# Designing a nanobody against an actinomycete Hsp70

The target, an Hsp70 family protein from Actinomycetota (possibly one domain of it): MSDRAYHLGIDLGTTFTACGLARDGRAEVVTLGVRTAAVPTVAHRLAGGAFLGGEAAENRAVSEPARVAREFKRRLGDPTPLLLGGQPVDPTRLYAEVLGWVVDHARTTEGQGPELVAVTHPAT

The starting nanobody: QVQLVESGGGLVQAGGSLRLSCAASGFTFIPLVLAWYRQAPGKEREWVAAIITVLGATKYADSVKGRFTISRDNAKNTVYLQMNSLKPEDTAVYYCYVLADRRYWGQGTQVTVSA

Folding the sequences together gives this model.
Amino acid sequence: MSDRAYHLGIDLGTTFTACGLARDGRAEVVTLGVRTAAVPTVAHRLAGGAFLGGEAAENRAVSEPARVAREFKRRLGDPTPLLLGGQPVDPTRLYAEVLGWVVDHARTTEGQGPELVAVTHPAT
Amino acid sequence: QVQLVESGGGLVQAGGSLRLSCAASGFTFIPLVLAWYRQAPGKEREWVAAIITVLGATKYADSVKGRFTISRDNAKNTVYLQMNSLKPEDTAVYYCYVLADRRYWGQGTQVTVSA
């Protein structure tokens, strides 16, 4: 498995999220979208309480705009919650939910989990 | 093989306290997120508290703020939820959650708060 082992790097930005992987000293871009490397940094709160990220969340903005949050990284440290479908959600929690979505997406795409995950997140 | 094992649930009268533990075994890791969720019968699973280690932040749902405290013991690979001033509406199955190389969930521990 060492030949398939990789390290995952995540850039969860204010507007866009991207990630890459490193395997045996070589870097690759992970395709987070349908045909794109980067996806919008958005979160959509499902009725069951789970969250969607990426293009799936963006697509829900048309039909359910009140359940989609954007640019919440700008709000890290702000105690004021966002309302998603009438439910208050802390911006820091949204960051954590999208982060989980990215990790899970990468694992699914690669067919195995990374050996290490690194996150690049300049905090304010 | 990573496993999350919750303990400390049970029956308690309103106003009482419980301390939940979640022991992680199977590998040593530096998690990105440590959290507790809960789900009452007929309700959606809801977030309760989290340590977002990559941000150095600890956050709570408004419904438990001031009553519950999440903490961790890195030497024991254990996450805790101290629950004080318990109310009947806190009755639920409580699930431990860890985000590391993937999402991990515990099997849950029942907390029942009687009037």

The site centers on the target's helical stretch from T92 to R107, flanked by a strand carrying V117 and V119 and loops around L76, D90 and P114. Numbering runs sequentially along each chain and follows no antibody scheme. All structures and outcomes here are computed, so experiments could tell a different story.

## CDR2 and its neighbors

Round 1 tries T53->I/L55->E in CDR2. T53 has no steady contact, while L55 rests on target L76 and Y95. The variant ranks far worse than the start and cannot be placed reliably. A charge on that hydrophobic patch may be responsible, though the mutations are not separated.

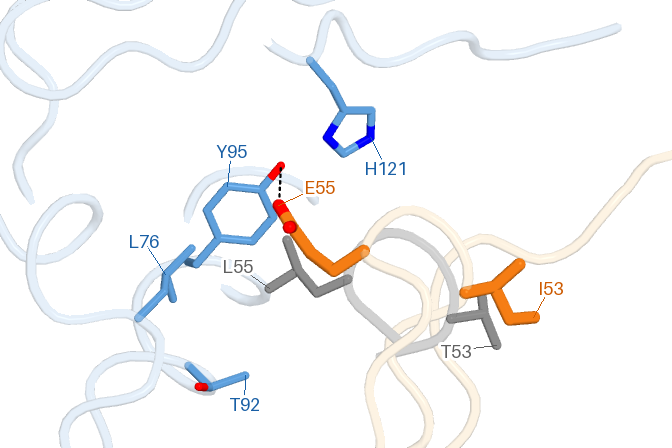
L55->E/T53->I near target L76, T92, Y95 and H121, with old side chains gray, new ones orange and target residues blue. Each close-up shows one of several predicted models, with close polar atoms joined by dashes; only those that persist from model to model count as bonds in the text.

Round 2 makes V54->S/K59->D/D101->W, at positions touching target V119, T92 and P114 respectively. The modelled interface deteriorates. Those contacts persist, but D59 sits near the like-charged target D90, a plausible penalty. The framework also loses polar links to target E97 and R45.

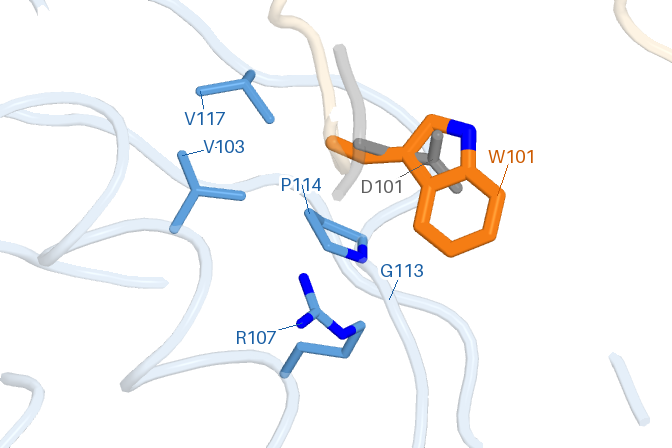
D101->W beside target V103, R107, G113 and P114.

In round 3, A57->L enlarges a CDR2 residue that grazes target T92. It ranks better and becomes the current lead. L57 only brushes target L76 and T92, which explains little, although binder R103 gains a salt bridge to target E97.

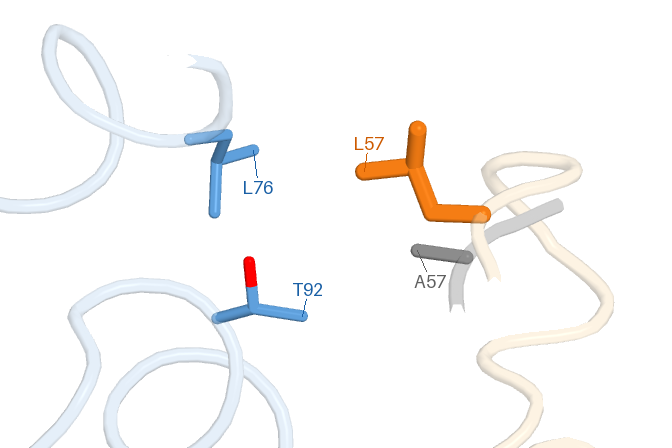
A57->L with target L76 and T92.

Round 4 combines L55->F/L99->F. L55 lies against target L76 and Y95, and binder L99, in CDR3, against target L99, G100 and V103. The pair ranks far worse, with no dependable pose. Either ring could be too bulky.

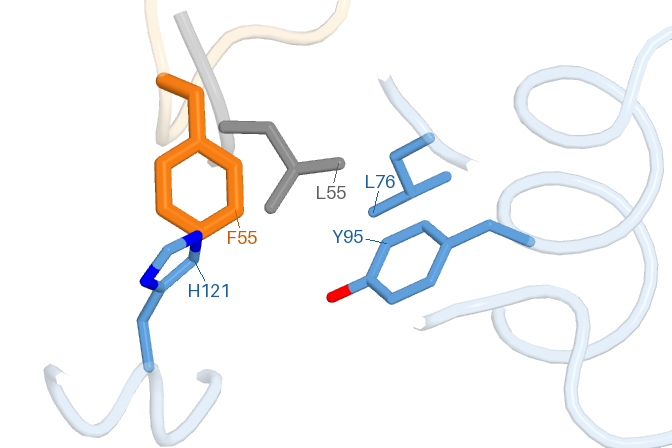
L55->F laid onto the earlier design's pose, near target L76, Y95 and H121.

Round 5 brings L32->I/K59->R. L32, in CDR1, contacts target L99 and V117, while K59 now pairs with target D90 and leans on T92. The modelled interface improves, and both mutations are carried forward. I32 keeps the same partners, and R59 adds a hydrogen bond to the backbone of target D78. Arginine's broad head may help by serving both loops, but its share of the gain is unknown.

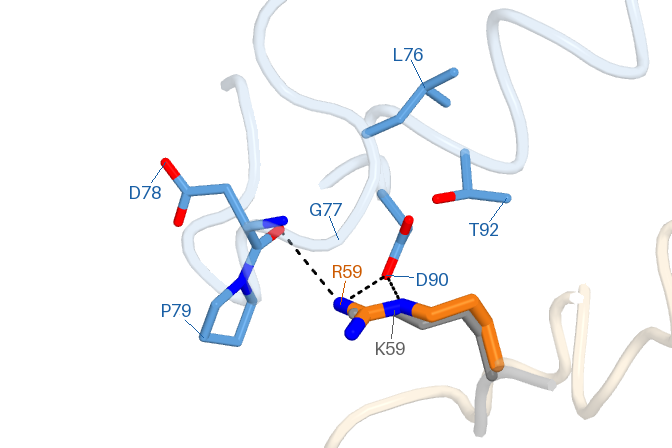
K59->R among target G77, D78, D90 and T92.

## The central helix and the edges of the site

Round 6 tests I32->V/R103->A. I32 touches target L99 and V117, and R103 lies over target G100, forming salt bridges with E97 and D104. This is predicted to destabilize the complex. V32 no longer reaches target L99 and A103 holds nothing steadily, so either loss could matter.

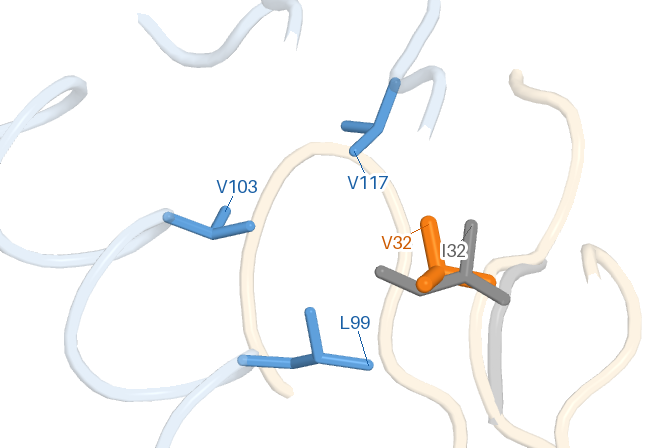
I32->V near target L99, V103 and V117.

Round 7 is F29->W/R59->H/R102->I. F29 covers target P114 and E115, R59 links target D78 and D90, and R102 sits against the like-charged target R107. The result ranks far worse. W29 hardly reaches E115, and I102 stays on R107. H59 hydrogen-bonds to D90 but loses the salt bridge and the D78 link, a likely part of the cost.

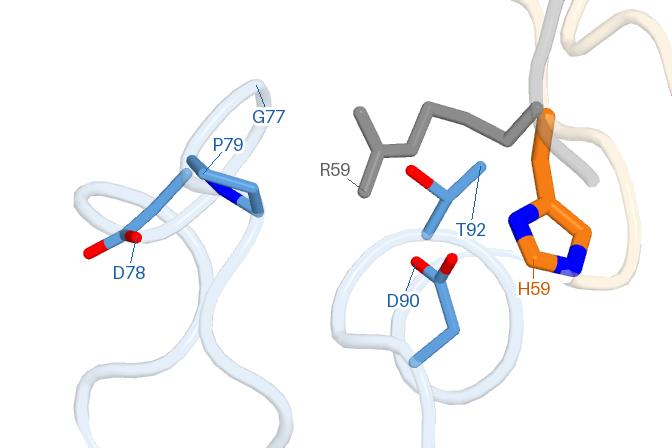
R59->H with target G77, D78, D90 and T92.

Round 8 makes only F29->Y, on the ring that meets target P114 and E115. The ranking holds about level, so the current lead stays. Y29 keeps E115 and lets go of P114, suggesting that contact is dispensable.

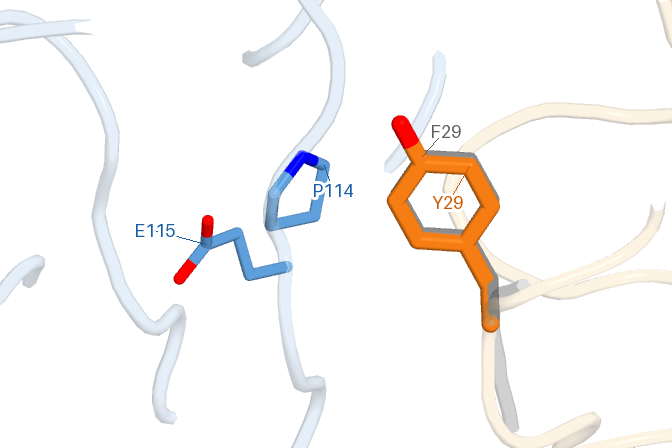
F29->Y beside target P114 and E115.

In round 9, V54->A trims the side chain on target V119. The modelled interface is essentially unchanged, and valine stays. Alanine still reaches V119, so the extra methyl groups seem to add little.

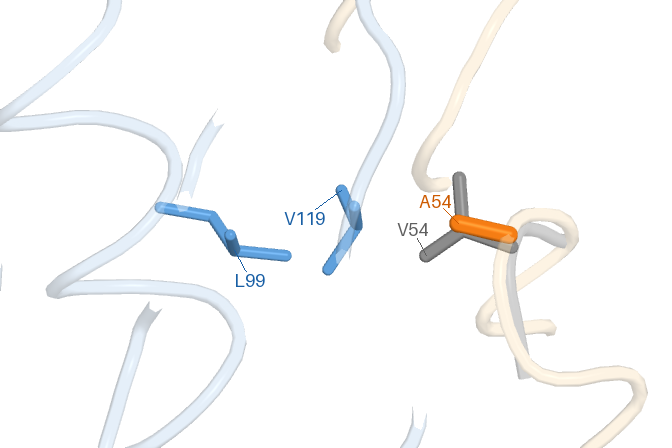
V54->A near target L99 and V119.

Round 10 pairs F29->H/R103->E, changing the ring on target P114 and E115 and the arginine between target E97 and D104. A large destabilization is predicted. H29 retains E115, while E103 loses both salt bridges and only skims target G100. An acid facing acids is the likelier culprit.

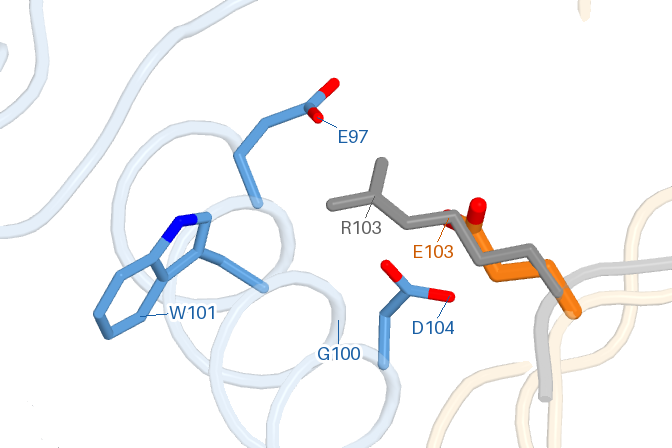
R103->E with target E97, G100, W101 and D104.

Round 11, F29->S, removes the ring from target P114 and E115 altogether. It ranks about the same and is not kept. Serine makes only glancing contact with either, so the ring apparently contributes little.

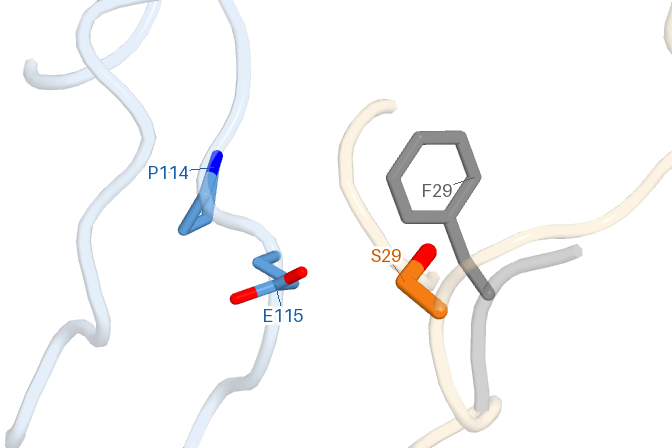
F29->S beside target P114 and E115.

With V54->D, round 12 puts a charge where valine meets target V119. The ranking again scarcely moves, and the current lead stands. D54 keeps that contact and adds a backbone hydrogen bond to target H121. Tolerance of a charge suggests a partly exposed position.

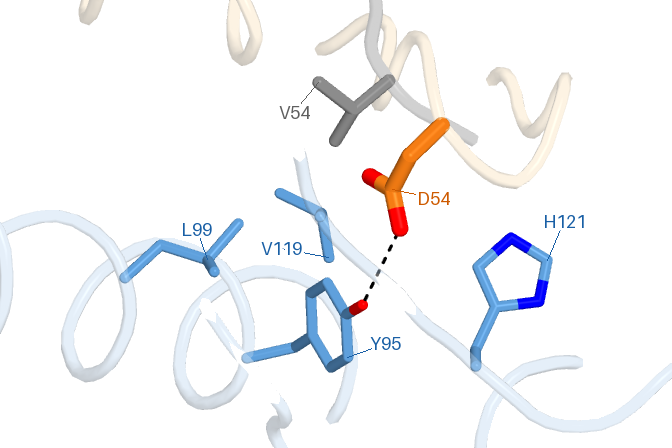
V54->D near target Y95, V119 and H121.

## CDR3 and CDR2 across the helix

Round 13 tries L99->H/D101->G. Binder L99 sits on target L99, G100 and V103, and D101 on target G113 and P114. The design ranks far worse, and its position on the target is uncertain. A polar ring may suit the hydrophobic patch poorly, or glycine may loosen CDR3.

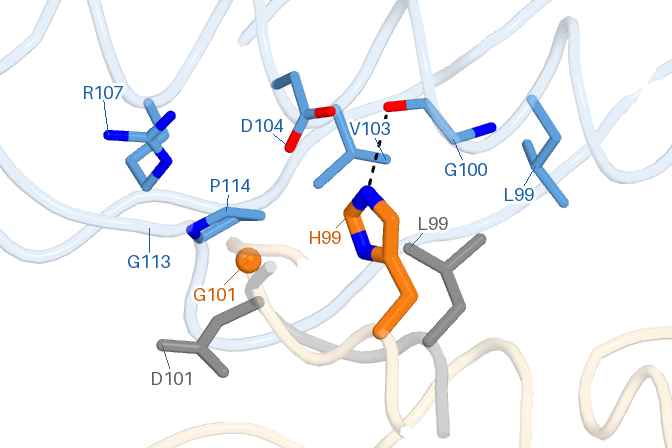
L99->H/D101->G with target L99, G100, V103, G113 and P114.

Round 14 makes V54->G/R59->K/R102->E, at residues facing target V119, the D78 and D90 loops, and R107 respectively. The modelled interface deteriorates. E102 gains a salt bridge to R107, but G54 leaves V119, and K59 keeps D90 while losing the D78 backbone. Those losses may outweigh the new charge pair.

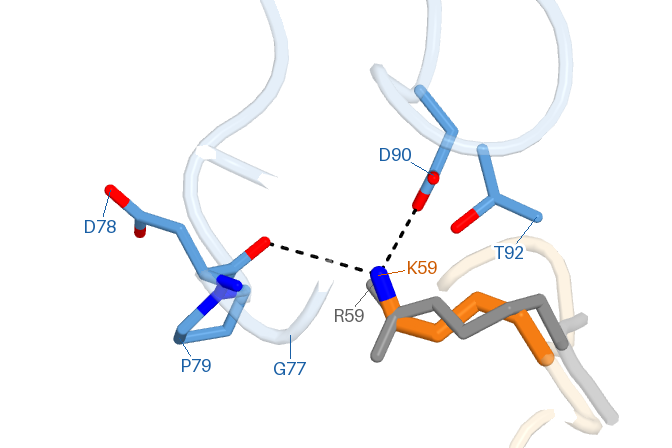
R59->K among target G77, D78, D90 and T92.

Round 15 isolates L99->F, at the binder's contact with target L99, G100 and V103. On its own it ranks far worse, yielding no trustworthy pose. Target G100 has no side chain, so leucine probably nestles close to the helix, where neither phenylalanine nor histidine fits. This mutation could suffice to explain round 4.

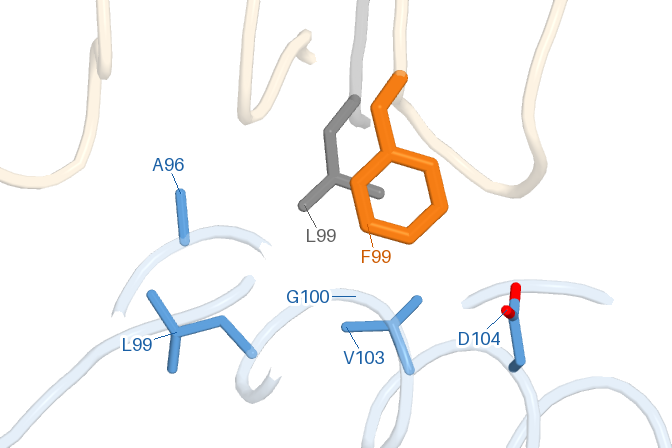
L99->F near target A96, L99, G100 and V103.

Round 16 combines F29->Y/L55->I/D101->S. F29 touches target P114 and E115, L55 target Y95, and D101 target G113 and P114. The set is predicted to stabilize the complex and becomes the current lead. Y29 rests on E115, I55 adds target P122, and S101 keeps its partners while shedding a charge near E115. Since F29->Y alone was neutral, the gain probably involves one or both of the others.

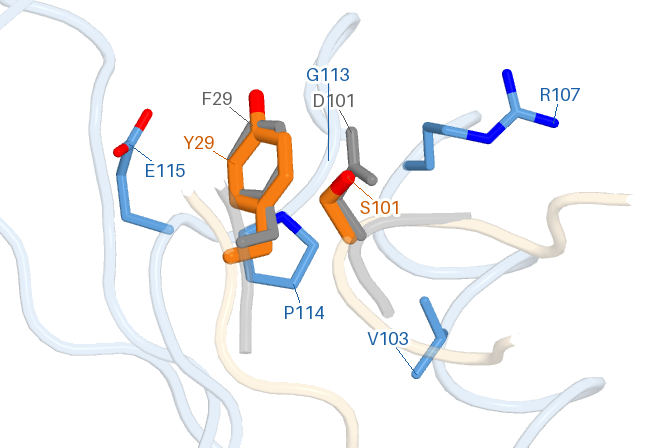
D101->S/F29->Y with target G113, P114 and E115.

## The flanking loops and strand

Round 17 tests Y29->I/L57->F. Y29 contacts target E115, and L57 now nestles against target L76, G77 and T92. The variant ranks worse. I29 has no stable partner and F57 loses T92. Position 29 tolerated serine, so suspicion leans toward the ring at 57.

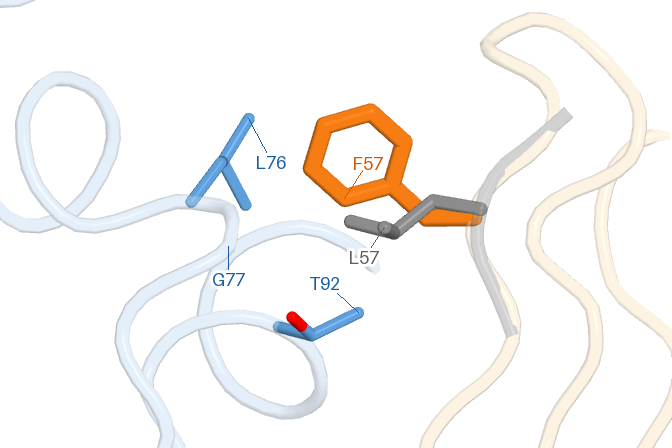
L57->F beside target L76, G77 and T92.

Round 18 makes L57->F/S101->I, replacing the leucine on target L76, G77 and T92 and the serine on target G113 and P114. The modelled interface deteriorates sharply. F57 keeps its partners this time, but I101 shifts from G113 toward E115, and binder I30 and I32 lose target L116 and V117. Bulk at 101 may pry CDR1 off the strand, though F57 could contribute.

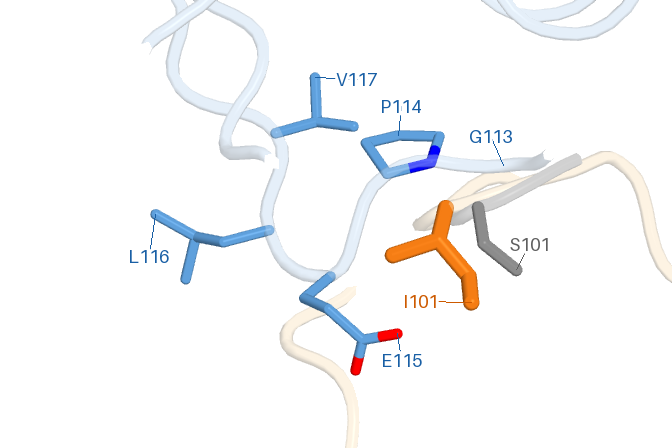
S101->I near target G113, P114, E115 and V117.

Round 19 is V54->L/A100->R. V54 sits on target V119, and A100 lightly brushes target V103 and V117. It ranks far worse. L54 adds target A118 and a backbone hydrogen bond to H121, and R100 bonds to the backbone of target E115. Meanwhile binder I30 loses target L116, and L57 loses G77. The larger side chains may shift the fit, though the contacts leave the size of the drop unexplained.

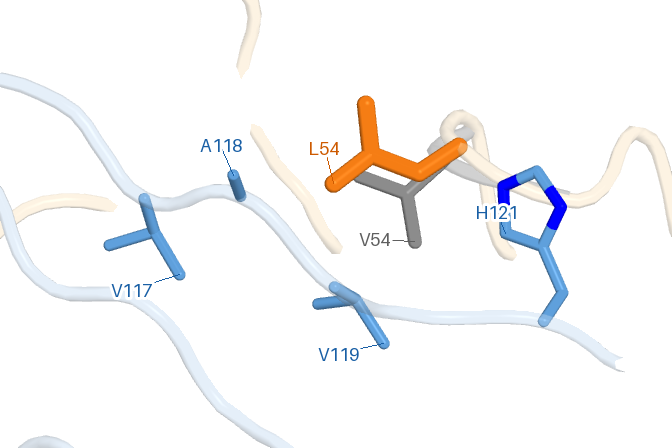
V54->L with target V117, A118, V119 and H121.

## What this surface asks of a binder

The best design comes from round 16 and carries F29->Y/L32->I/L55->I/A57->L/K59->R/D101->S. It ranks far better than the start, with a confidently predicted interface.

Its sequence: QVQLVESGGGLVQAGGSLRLSCAASGFTYIPIVLAWYRQAPGKEREWVAAIITVIGLTRYADSVKGRFTISRDNAKNTVYLQMNSLKPEDTAVYYCYVLASRRYWGQGTQVTVSA

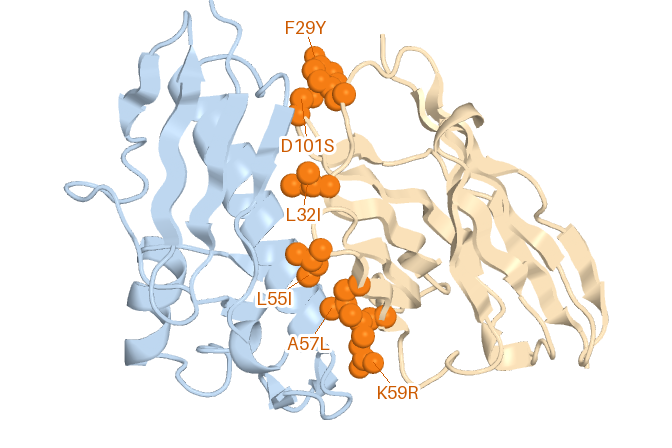
The whole final complex, target pale blue and binder pale orange, with side chains that differ from the start as orange spheres.

The predictions favor an aliphatic core. Binder L99 on the helix at target G100 has the clearest support. Around it sit I32 on target L99 and V117, I55 on target Y95 and P122, and L57 on the target's L76 loop.

They also favor arginines facing the target's acids: R59 for D90 and the D78 backbone, and R103 for E97 and D104. Serine suits position 101, although this evidence comes from combined mutations. The framework contributes Y37, E44 and W47, against target E97, R45 and R93 respectively, and was never varied. Positions 29 and 54 are forgiving of the single substitutions tried.

The clearest thing to avoid is phenylalanine at 99. Combined mutations also caution against rings at 57, bulk at 100 or 101, and acids at 55, 59 or 103. An added hydrogen bond or salt bridge does not guarantee better predicted binding when existing contacts give way.